Researcher: The target is an archaeal nucleotidyl transferase of the AbiEii/AbiGii toxin family, or possibly one domain of it: MEFVDKHTIRVEKELNSLDRLVIDFCNVLSNFTTYVIVSGYVAILFGRSRMSEDIDIIIDPINDTTIKRLNSELQKHGFYSINADKIKTICSLLNESYSVRFARKATIIPNIELKFAKNPFEELALRERLKVMLPYANIFVSPIELQIAFKRVVLGSDKDKEDALHLEIVFQDLIDRKLLKQLENELERDY

The starting design is a 64-residue minibinder: MTEEEEIKARRRRLLKKAIRMAKKHGMDDKDLKRMEKMEKGDLSDSDMLYIFFFFLFFFRRRRR

Here is the predicted structure of the unmutated complex.
């Protein structure tokens, strides 16, 4: 792994089927909107071996016409919506800031949970997304500090803490230590 | 306490904290209703991601 700049890293790995699913989905998605991957898939991408997780993607909101085009193009690439079978339902879920779940045809797992950005921090994650250069593809993930804080303080399992430690080691030269400390303190603060 | 019990307790504490903050600061009814619905079931990783972004929303407001 090597840092190209503050917002871009190059990852040399042999792509597995999960990586290819994410790449295939995101290649289609990027033609229609700006996206950011915000789930624990990022730790798996950077070398953690664990069971597959839900892949959560946040996007800039798009109108119903664009949602229809996106859904049609995803279907052409072998994806379908698990939790909504009508375009009207897909639009309604997204516009209400609920997730639409996509999987490869004939499967239910792994799946991608797609939702619109609603609050300013989701919008910040989109603006500050990290570009990950993979063999033959680029994907975009949330800032590493957000992922570390989420895993370490919010999820908090032993596996999640190991994921957070791994990310902290891998990204030690890029991590904003003040921001990470502030995020973790705010999450732990009693109100 | 087992790891599973600790995780469940932690998730419940964070949810209760989020609900208290939402009520105190007059947050959108939709977000409050969603969080109250979460109290009735097990909390998935996706539920915790939603709660995480909710906390970050308040963190950002305090920094600015």
């Amino acid at each position: 792994m090597e840092f190209v700049d503050k917002h871009t890293i190059r990852v040399e790995k042999e792509l597995n089927s999960l990586d290819r699913l994410v790449i295939d989905f995101c290649n289609v998605l990027s033609n229609f909107t700006t996206y950011v991957i915000v789930s624990g898939y990022v730790a798996i991408l950077f070398g953690r071996s664990r069971m597959s997780e839900d892949i959560d993607i946040i996007i800039d909101p798009i109108n119903d016409t664009t949602i229809k085009r996106l859904n049609s193009e995803l279907q052409k690439h072998g994806f379908y919506s698990i939790n909504a079978d009508k375009i009207k339902t897909i639009c309604s879920l997204l516009n209400e800031s609920y997730s639409v779940r996509f999987a490869r045809k004939a499967t239910i797992i792994p799946n991608i949970e797609l939702k619109f950005a609603k609050n300013p921090f989701e919008e910040l994650a989109l603006r500050e997304r990290l570009k990950v250069m993979l063999p033959y593809a680029n994907i975009f993930v949330s800032p590493i500090e957000l992922q570390i804080a989420f895993k370490r303080v919010v999820l908090g399992s032993d596996k999640d803490k190991e994921d957070a430690l791994h990310l902290e080691i891998v990204f030690q030269d890029l991590i904003d230590r003040k921001l990470l400390k502030q995020l973790e303190n705010e999450l732990e603060r009693d109100y | 306490m087992t790891e599973e019990e600790e995780i469940k307790a932690r998730r419940r504490r964070l949810l209760k904290k989020a609900i208290r903050m939402a009520k105190k600061h007059g947050m959108d009814d939709k977000d409050l209703k969603r969080m109250e619905k979460m109290e009735k079931g097990d909390l998935s990783d996706s539920d915790m991601l939603y709660i995480f972004f909710f906390f970050l929303f308040f963190f950002r407001r305090r920094r600015r």

How does it sit?

Modeller: Its three helices have no reliable placement on the target. All structures and binding effects here are computed estimates, untested by experiment.

Researcher: The first trial puts isoleucine in place of Lys17, in the binder's first helix, with no established contacts. What happens to affinity?

Modeller: Predicted affinity falls. The placement stays uncertain, so contacts cannot say why.

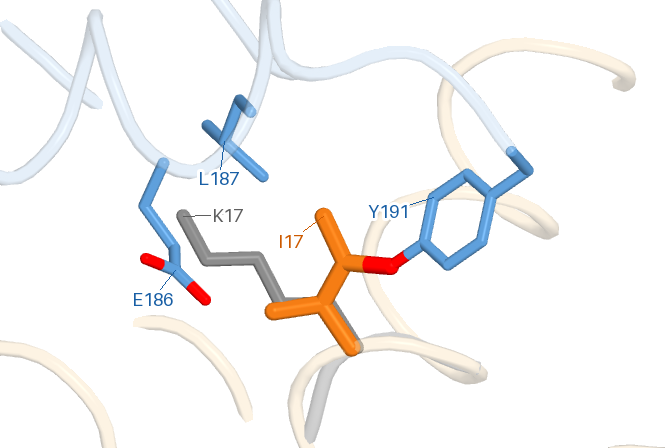
Isoleucine in place of Lys17 near the target's Glu186, Leu187 and Tyr191, with the old side chain gray, the new orange and target residues blue. Only one of the repeated predictions is pictured each time, with dashes for its possible hydrogen bonds; a bond that most other predictions lack is treated as absent in the text.

Researcher: Suppose we use aspartate in place of Glu3, also in that helix, and methionine in place of Lys17. An upgrade?

Modeller: No, a predicted downgrade. The binder remains unsettled, and the mutations' effects cannot be separated.

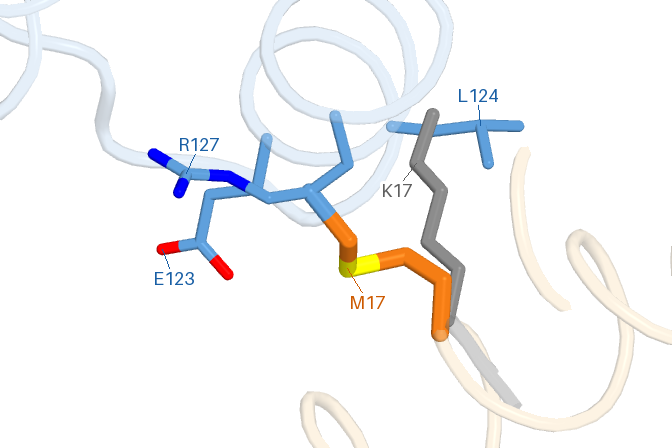
Methionine in place of Lys17, with the target's Glu123, Leu124 and Arg127.

Researcher: What is the impact of proline in place of Leu14 and glutamine in place of Arg62, in the first and third helices?

Modeller: Computed binding strength decreases, again without a dependable pose. Proline may disrupt the helix, though this pair cannot establish that.

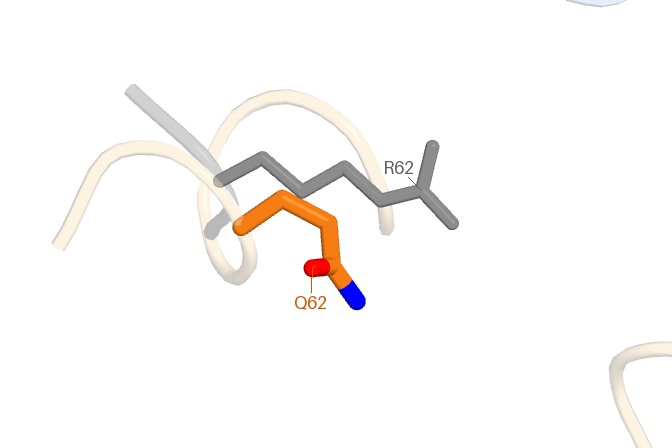
Glutamine in place of Arg62, with no target residue close enough to show.

Researcher: Does glutamine in place of Lys33, in the second helix, improve on the running best, still our starting design?

Modeller: No, predicted binding is on a par. The glutamine finds no lasting partner.

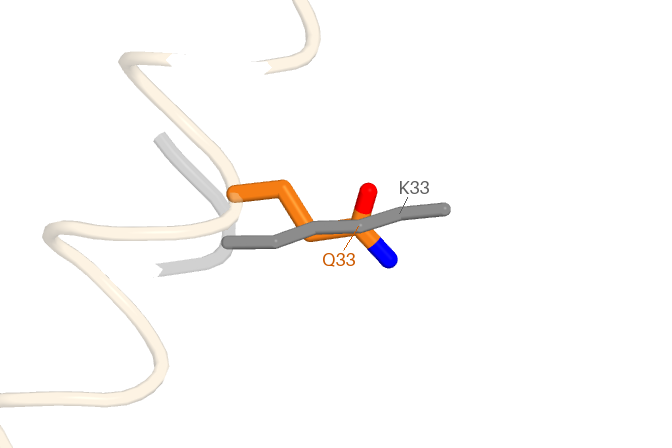
Glutamine in place of Lys33, with no target residue nearby.

Researcher: Do phenylalanine in place of loop residue Asp28 and tryptophan in place of Arg62 cost us anything?

Modeller: No, modelled binding holds. The phenylalanine makes no consistent contact, while the tryptophan lies against the target's Leu124, Glu128, Pro143, Leu146 and Leu179 without evident benefit. Neither is kept.

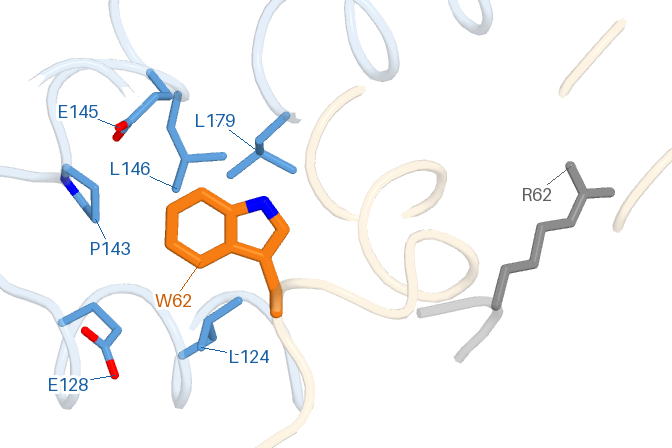
Tryptophan in place of Arg62, with the target's Leu124, Glu128, Pro143, Leu146 and Leu179.

Researcher: With methionine in place of Lys17 alone, should we expect improvement?

Modeller: No, expect a decline, with placement still unresolved. Both hydrophobic replacements fare worse, suggesting that lysine's charged tip matters.

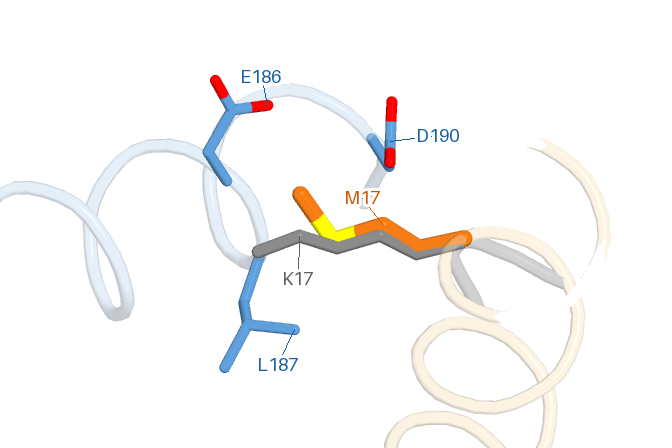
Methionine in place of Lys17, with the target's Glu186, Leu187 and Asp190.

Researcher: What do asparagine in place of Arg10, in the first helix, and glutamine in place of Arg63, in the third, do to affinity?

Modeller: They raise predicted affinity, giving a new running best with a defined pose. Asn10 hydrogen-bonds to the target's Val153 backbone, and Gln63 grazes its Gln182. A short amide may suit that backbone, but the credit belongs to the pair.

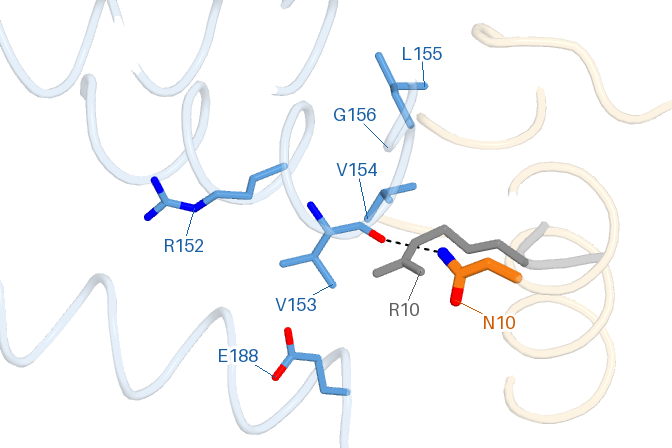
Asparagine in place of Arg10, beside the target's Val153, Val154 and Leu155.

Researcher: In the third helix, Phe52 touches the target's Phe150, Val154 and Leu187, and Phe53 its Val38 and Ile58. Would tyrosine in place of Phe52 and tryptophan in place of Phe53 be an upgrade?

Modeller: No, a large predicted downgrade, and the pose becomes uncertain again. These hydrophobic surfaces may not accommodate an added hydroxyl or a larger ring; either could be responsible.

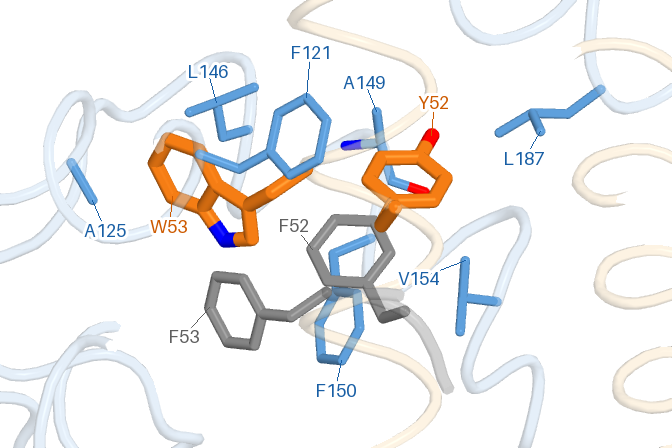
Tyrosine in place of Phe52 and tryptophan in place of Phe53, with the target's Phe121, Phe150, Val154 and Leu187.

Researcher: Further along, Phe57 rests on the target's Asn119 and Pro120. What is the impact of tyrosine in place of Phe57?

Modeller: Predicted binding strength increases, so we keep it. Tyr57 retains Pro120, and the binder's Phe52 gains the target's Ala149. The hydroxyl shows no hydrogen bond, so better seating of the helix is only a possible explanation.

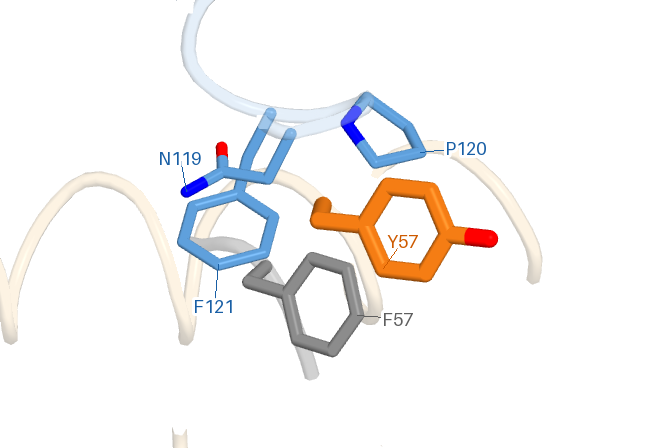
Tyrosine in place of Phe57, with the target's Asn119, Pro120 and Phe121.

Researcher: In that helix, Phe55 touches the target's Leu187, and Phe59 its Leu179, Gln182, Leu183 and Glu186. Do leucine in place of Phe55 and glutamate in place of Phe59 beat the running best?

Modeller: Yes, modelled binding improves, and both carry forward. Leu55 keeps Leu187. Glu59 forms a salt bridge with the target's Arg189 and a hydrogen bond to its Tyr191, perhaps outweighing repulsion from nearby Glu186. The binder's Arg60 replaces Arg62 in bridging to Glu186, and its Ser46 gains a hydrogen bond to the target's Asp56. Neither mutation is isolated.

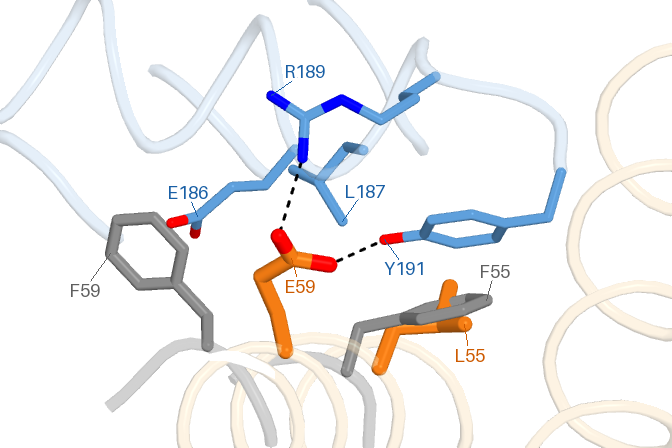
Glutamate in place of Phe59 and leucine in place of Phe55, with the target's Glu186, Leu187, Arg189 and Tyr191.

Researcher: Second-helix Arg34 touches the target's Tyr98 and hydrogen-bonds to its Ser97 backbone. Phe53 now meets the target's Ile58, Phe121, Glu122 and Ala125, with a backbone hydrogen bond to Asn119. Do tyrosine in place of Arg34 and tyrosine in place of Phe53 cost anything?

Modeller: Yes, predicted binding weakens. Both hydrogen bonds disappear, Tyr53 loses Ile58, and the Glu186 bridge reverts to the binder's Arg62. Any of these could contribute.

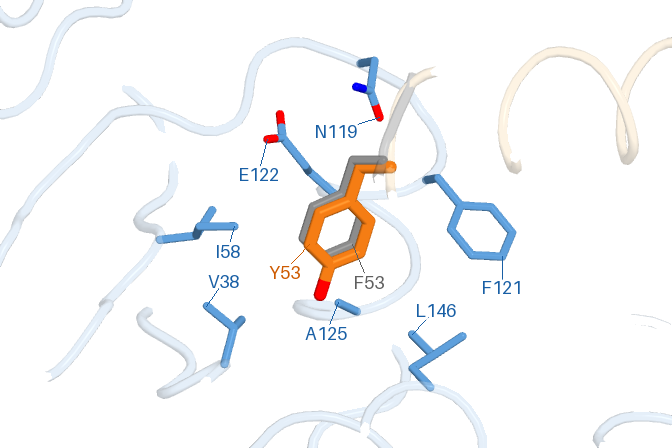
Tyrosine in place of Phe53, with the target's Ile58, Asn119, Phe121, Glu122 and Ala125.

Researcher: First-helix Lys24 has no regular partner, and third-helix Phe54 just brushes the target's Asn119. With glutamate in place of Lys24 and glutamate in place of Phe54, should we expect improvement?

Modeller: Yes, improvement is expected, and both join the running best. Glu24 stays free, while Glu54 hydrogen-bonds to Asn119, although the binder's Phe53 loses its bond there and its Asp31 stops packing against the target's Lys118. A polar group plausibly suits Asn119, but Glu24 may also help.

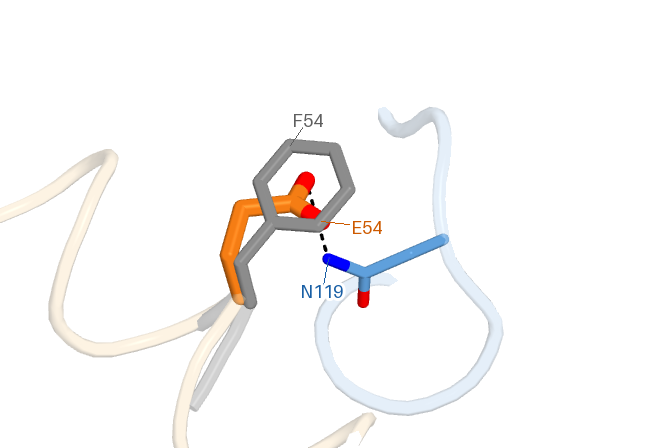
Glutamate in place of Phe54, beside the target's Asn119.

Researcher: First-helix Ile7 touches the target's Ser157, and third-helix Leu49 its Val38, Asp56 and Phe150. What do valine in place of Ile7 and tyrosine in place of Leu49 do to affinity?

Modeller: They reduce predicted affinity. Val7 keeps Ser157. Tyr49 hydrogen-bonds to the Val38 backbone but leaves Asp56, while the binder's Phe52 loses Ala149 and its Arg13 loses a bond to the target's Leu187 backbone. The ring may displace the helix.

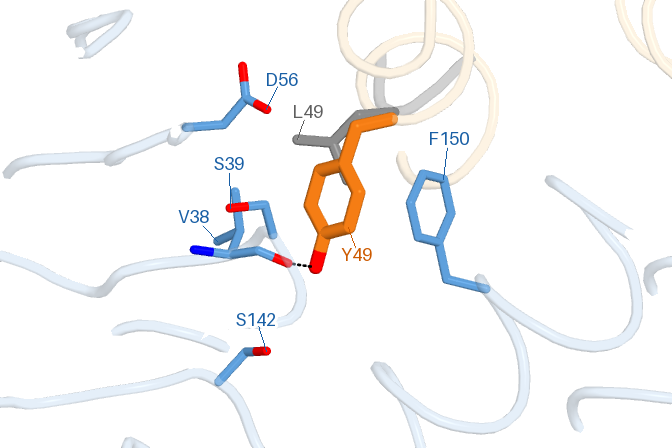
Tyrosine in place of Leu49, with the target's Val38, Asp56 and Phe150.

Researcher: Lys33 has no stable contact, and Phe53 sits against the target's Val38, Ile58, Phe121 and Glu122. Would glutamine in place of Lys33 and leucine in place of Phe53 be an upgrade?

Modeller: No, a major predicted downgrade. Gln33 stays unengaged, and Leu53 keeps only Glu122. Since the glutamine made little difference earlier, suspicion falls on the leucine.

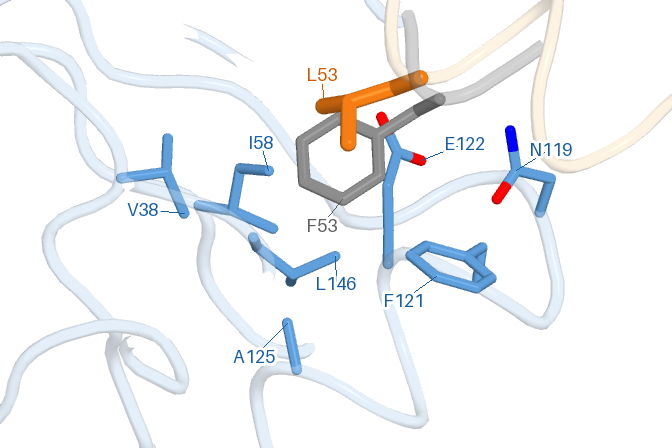
Leucine in place of Phe53, with the target's Val38, Ile58, Phe121 and Glu122.

Researcher: Second-helix Lys30 skims the target's Glu96, and Leu49 sits as before. What is the impact of glutamate in place of Lys30 and tyrosine in place of Leu49?

Modeller: Computed binding strength decreases sharply. Glu30 loses Glu96, possibly through repulsion. Tyr49 again bonds to the Val38 backbone, while the binder's Phe52 and Arg13 lose the same contacts and its Gln63 loses a hydrogen bond to Glu186.

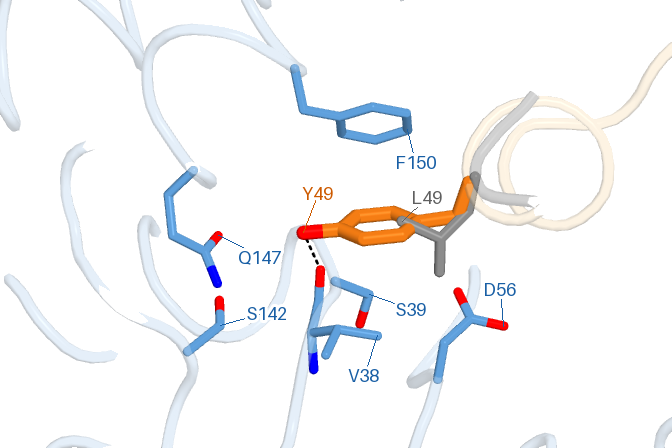
Tyrosine in place of Leu49, with the target's Val38, Ser39, Asp56 and Phe150.

Researcher: Does tyrosine in place of Leu49 alone, at that Val38, Asp56 and Phe150 patch, improve on the running best?

Modeller: No, predicted binding declines steeply, so this mutation suffices to do harm. Tyr49 gains the backbone bond and the target's Ser39 but loses Asp56, and Phe52 again leaves Ala149. The new bond apparently cannot compensate for poorer fit.

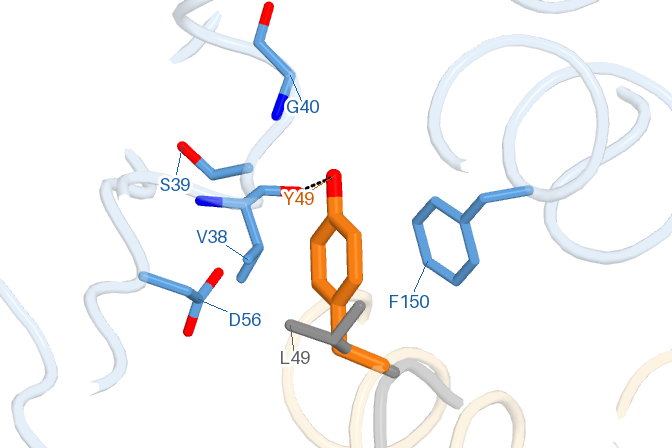
Tyrosine in place of Leu49, with the target's Val38, Ser39, Gly40, Asp56 and Phe150.

Researcher: Does leucine in place of Phe53 alone, between the target's Val38, Ile58, Phe121 and Glu122, cost anything?

Modeller: Yes, much predicted binding is lost. Leu53 keeps Phe121 and Glu122 but misses Val38 and Ile58. Tyrosine also lost Ile58, and the tryptophan design lost its pose, so phenylalanine's particular shape probably matters.

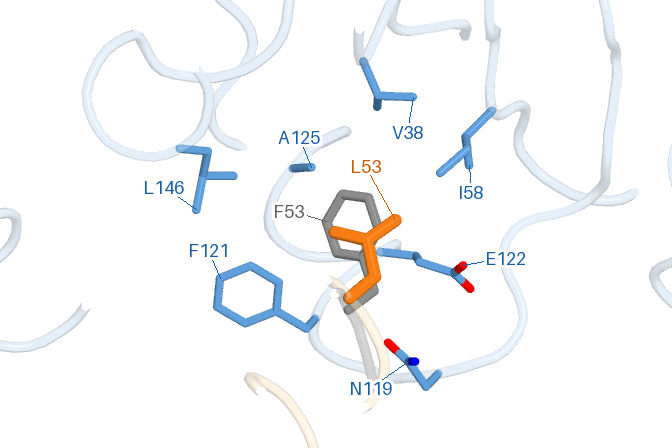
Leucine in place of Phe53, with the target's Val38, Ile58, Phe121, Glu122 and Ala125.

Researcher: Which design is best overall?

Modeller: The one carrying Asn10, Glu24, Glu54, Leu55, Tyr57, Glu59 and Gln63, which has a confidently modelled interface and far better predicted binding than the start: MTEEEEIKANRRRLLKKAIRMAKEHGMDDKDLKRMEKMEKGDLSDSDMLYIFFELLYFERRRQR

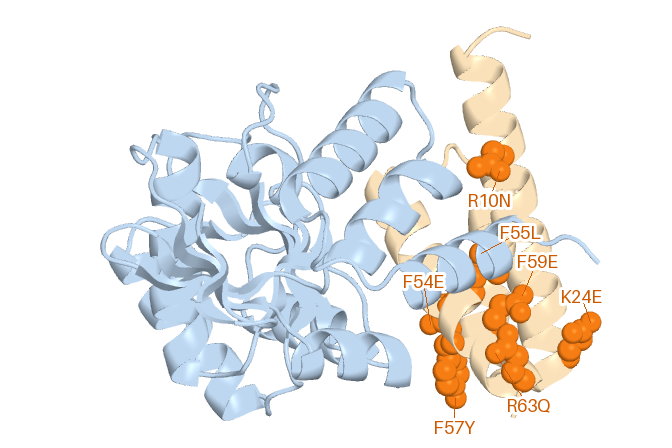
The final complex, with the target pale blue, the binder pale orange and the mutated side chains as orange spheres.

Researcher: What does this target want from a binder?

Modeller: The predictions favor a hydrophobic core on the binder's third helix. Leu49 and Phe53 have the clearest support, spanning the target's Val38, Ile58, Phe121 and Phe150. Beside them, the binder's Phe52, Leu55 and Leu56 cover the target's Leu187 and neighbouring hydrophobic residues.

Around that core they favor polar partners, though most are not tested singly: Asn10 for the target's Val153 backbone, Lys17 for its Glu186 and Arg189 backbone, Glu54 for its Asn119, Glu59 for its Tyr191, and Arg60 and Gln63 for its Glu186. Tyrosine suits binder position 57, against the target's Pro120.

They disfavor tyrosine at binder position 49, replacing Phe53 and, at least in the starting design, hydrophobic replacements for Lys17.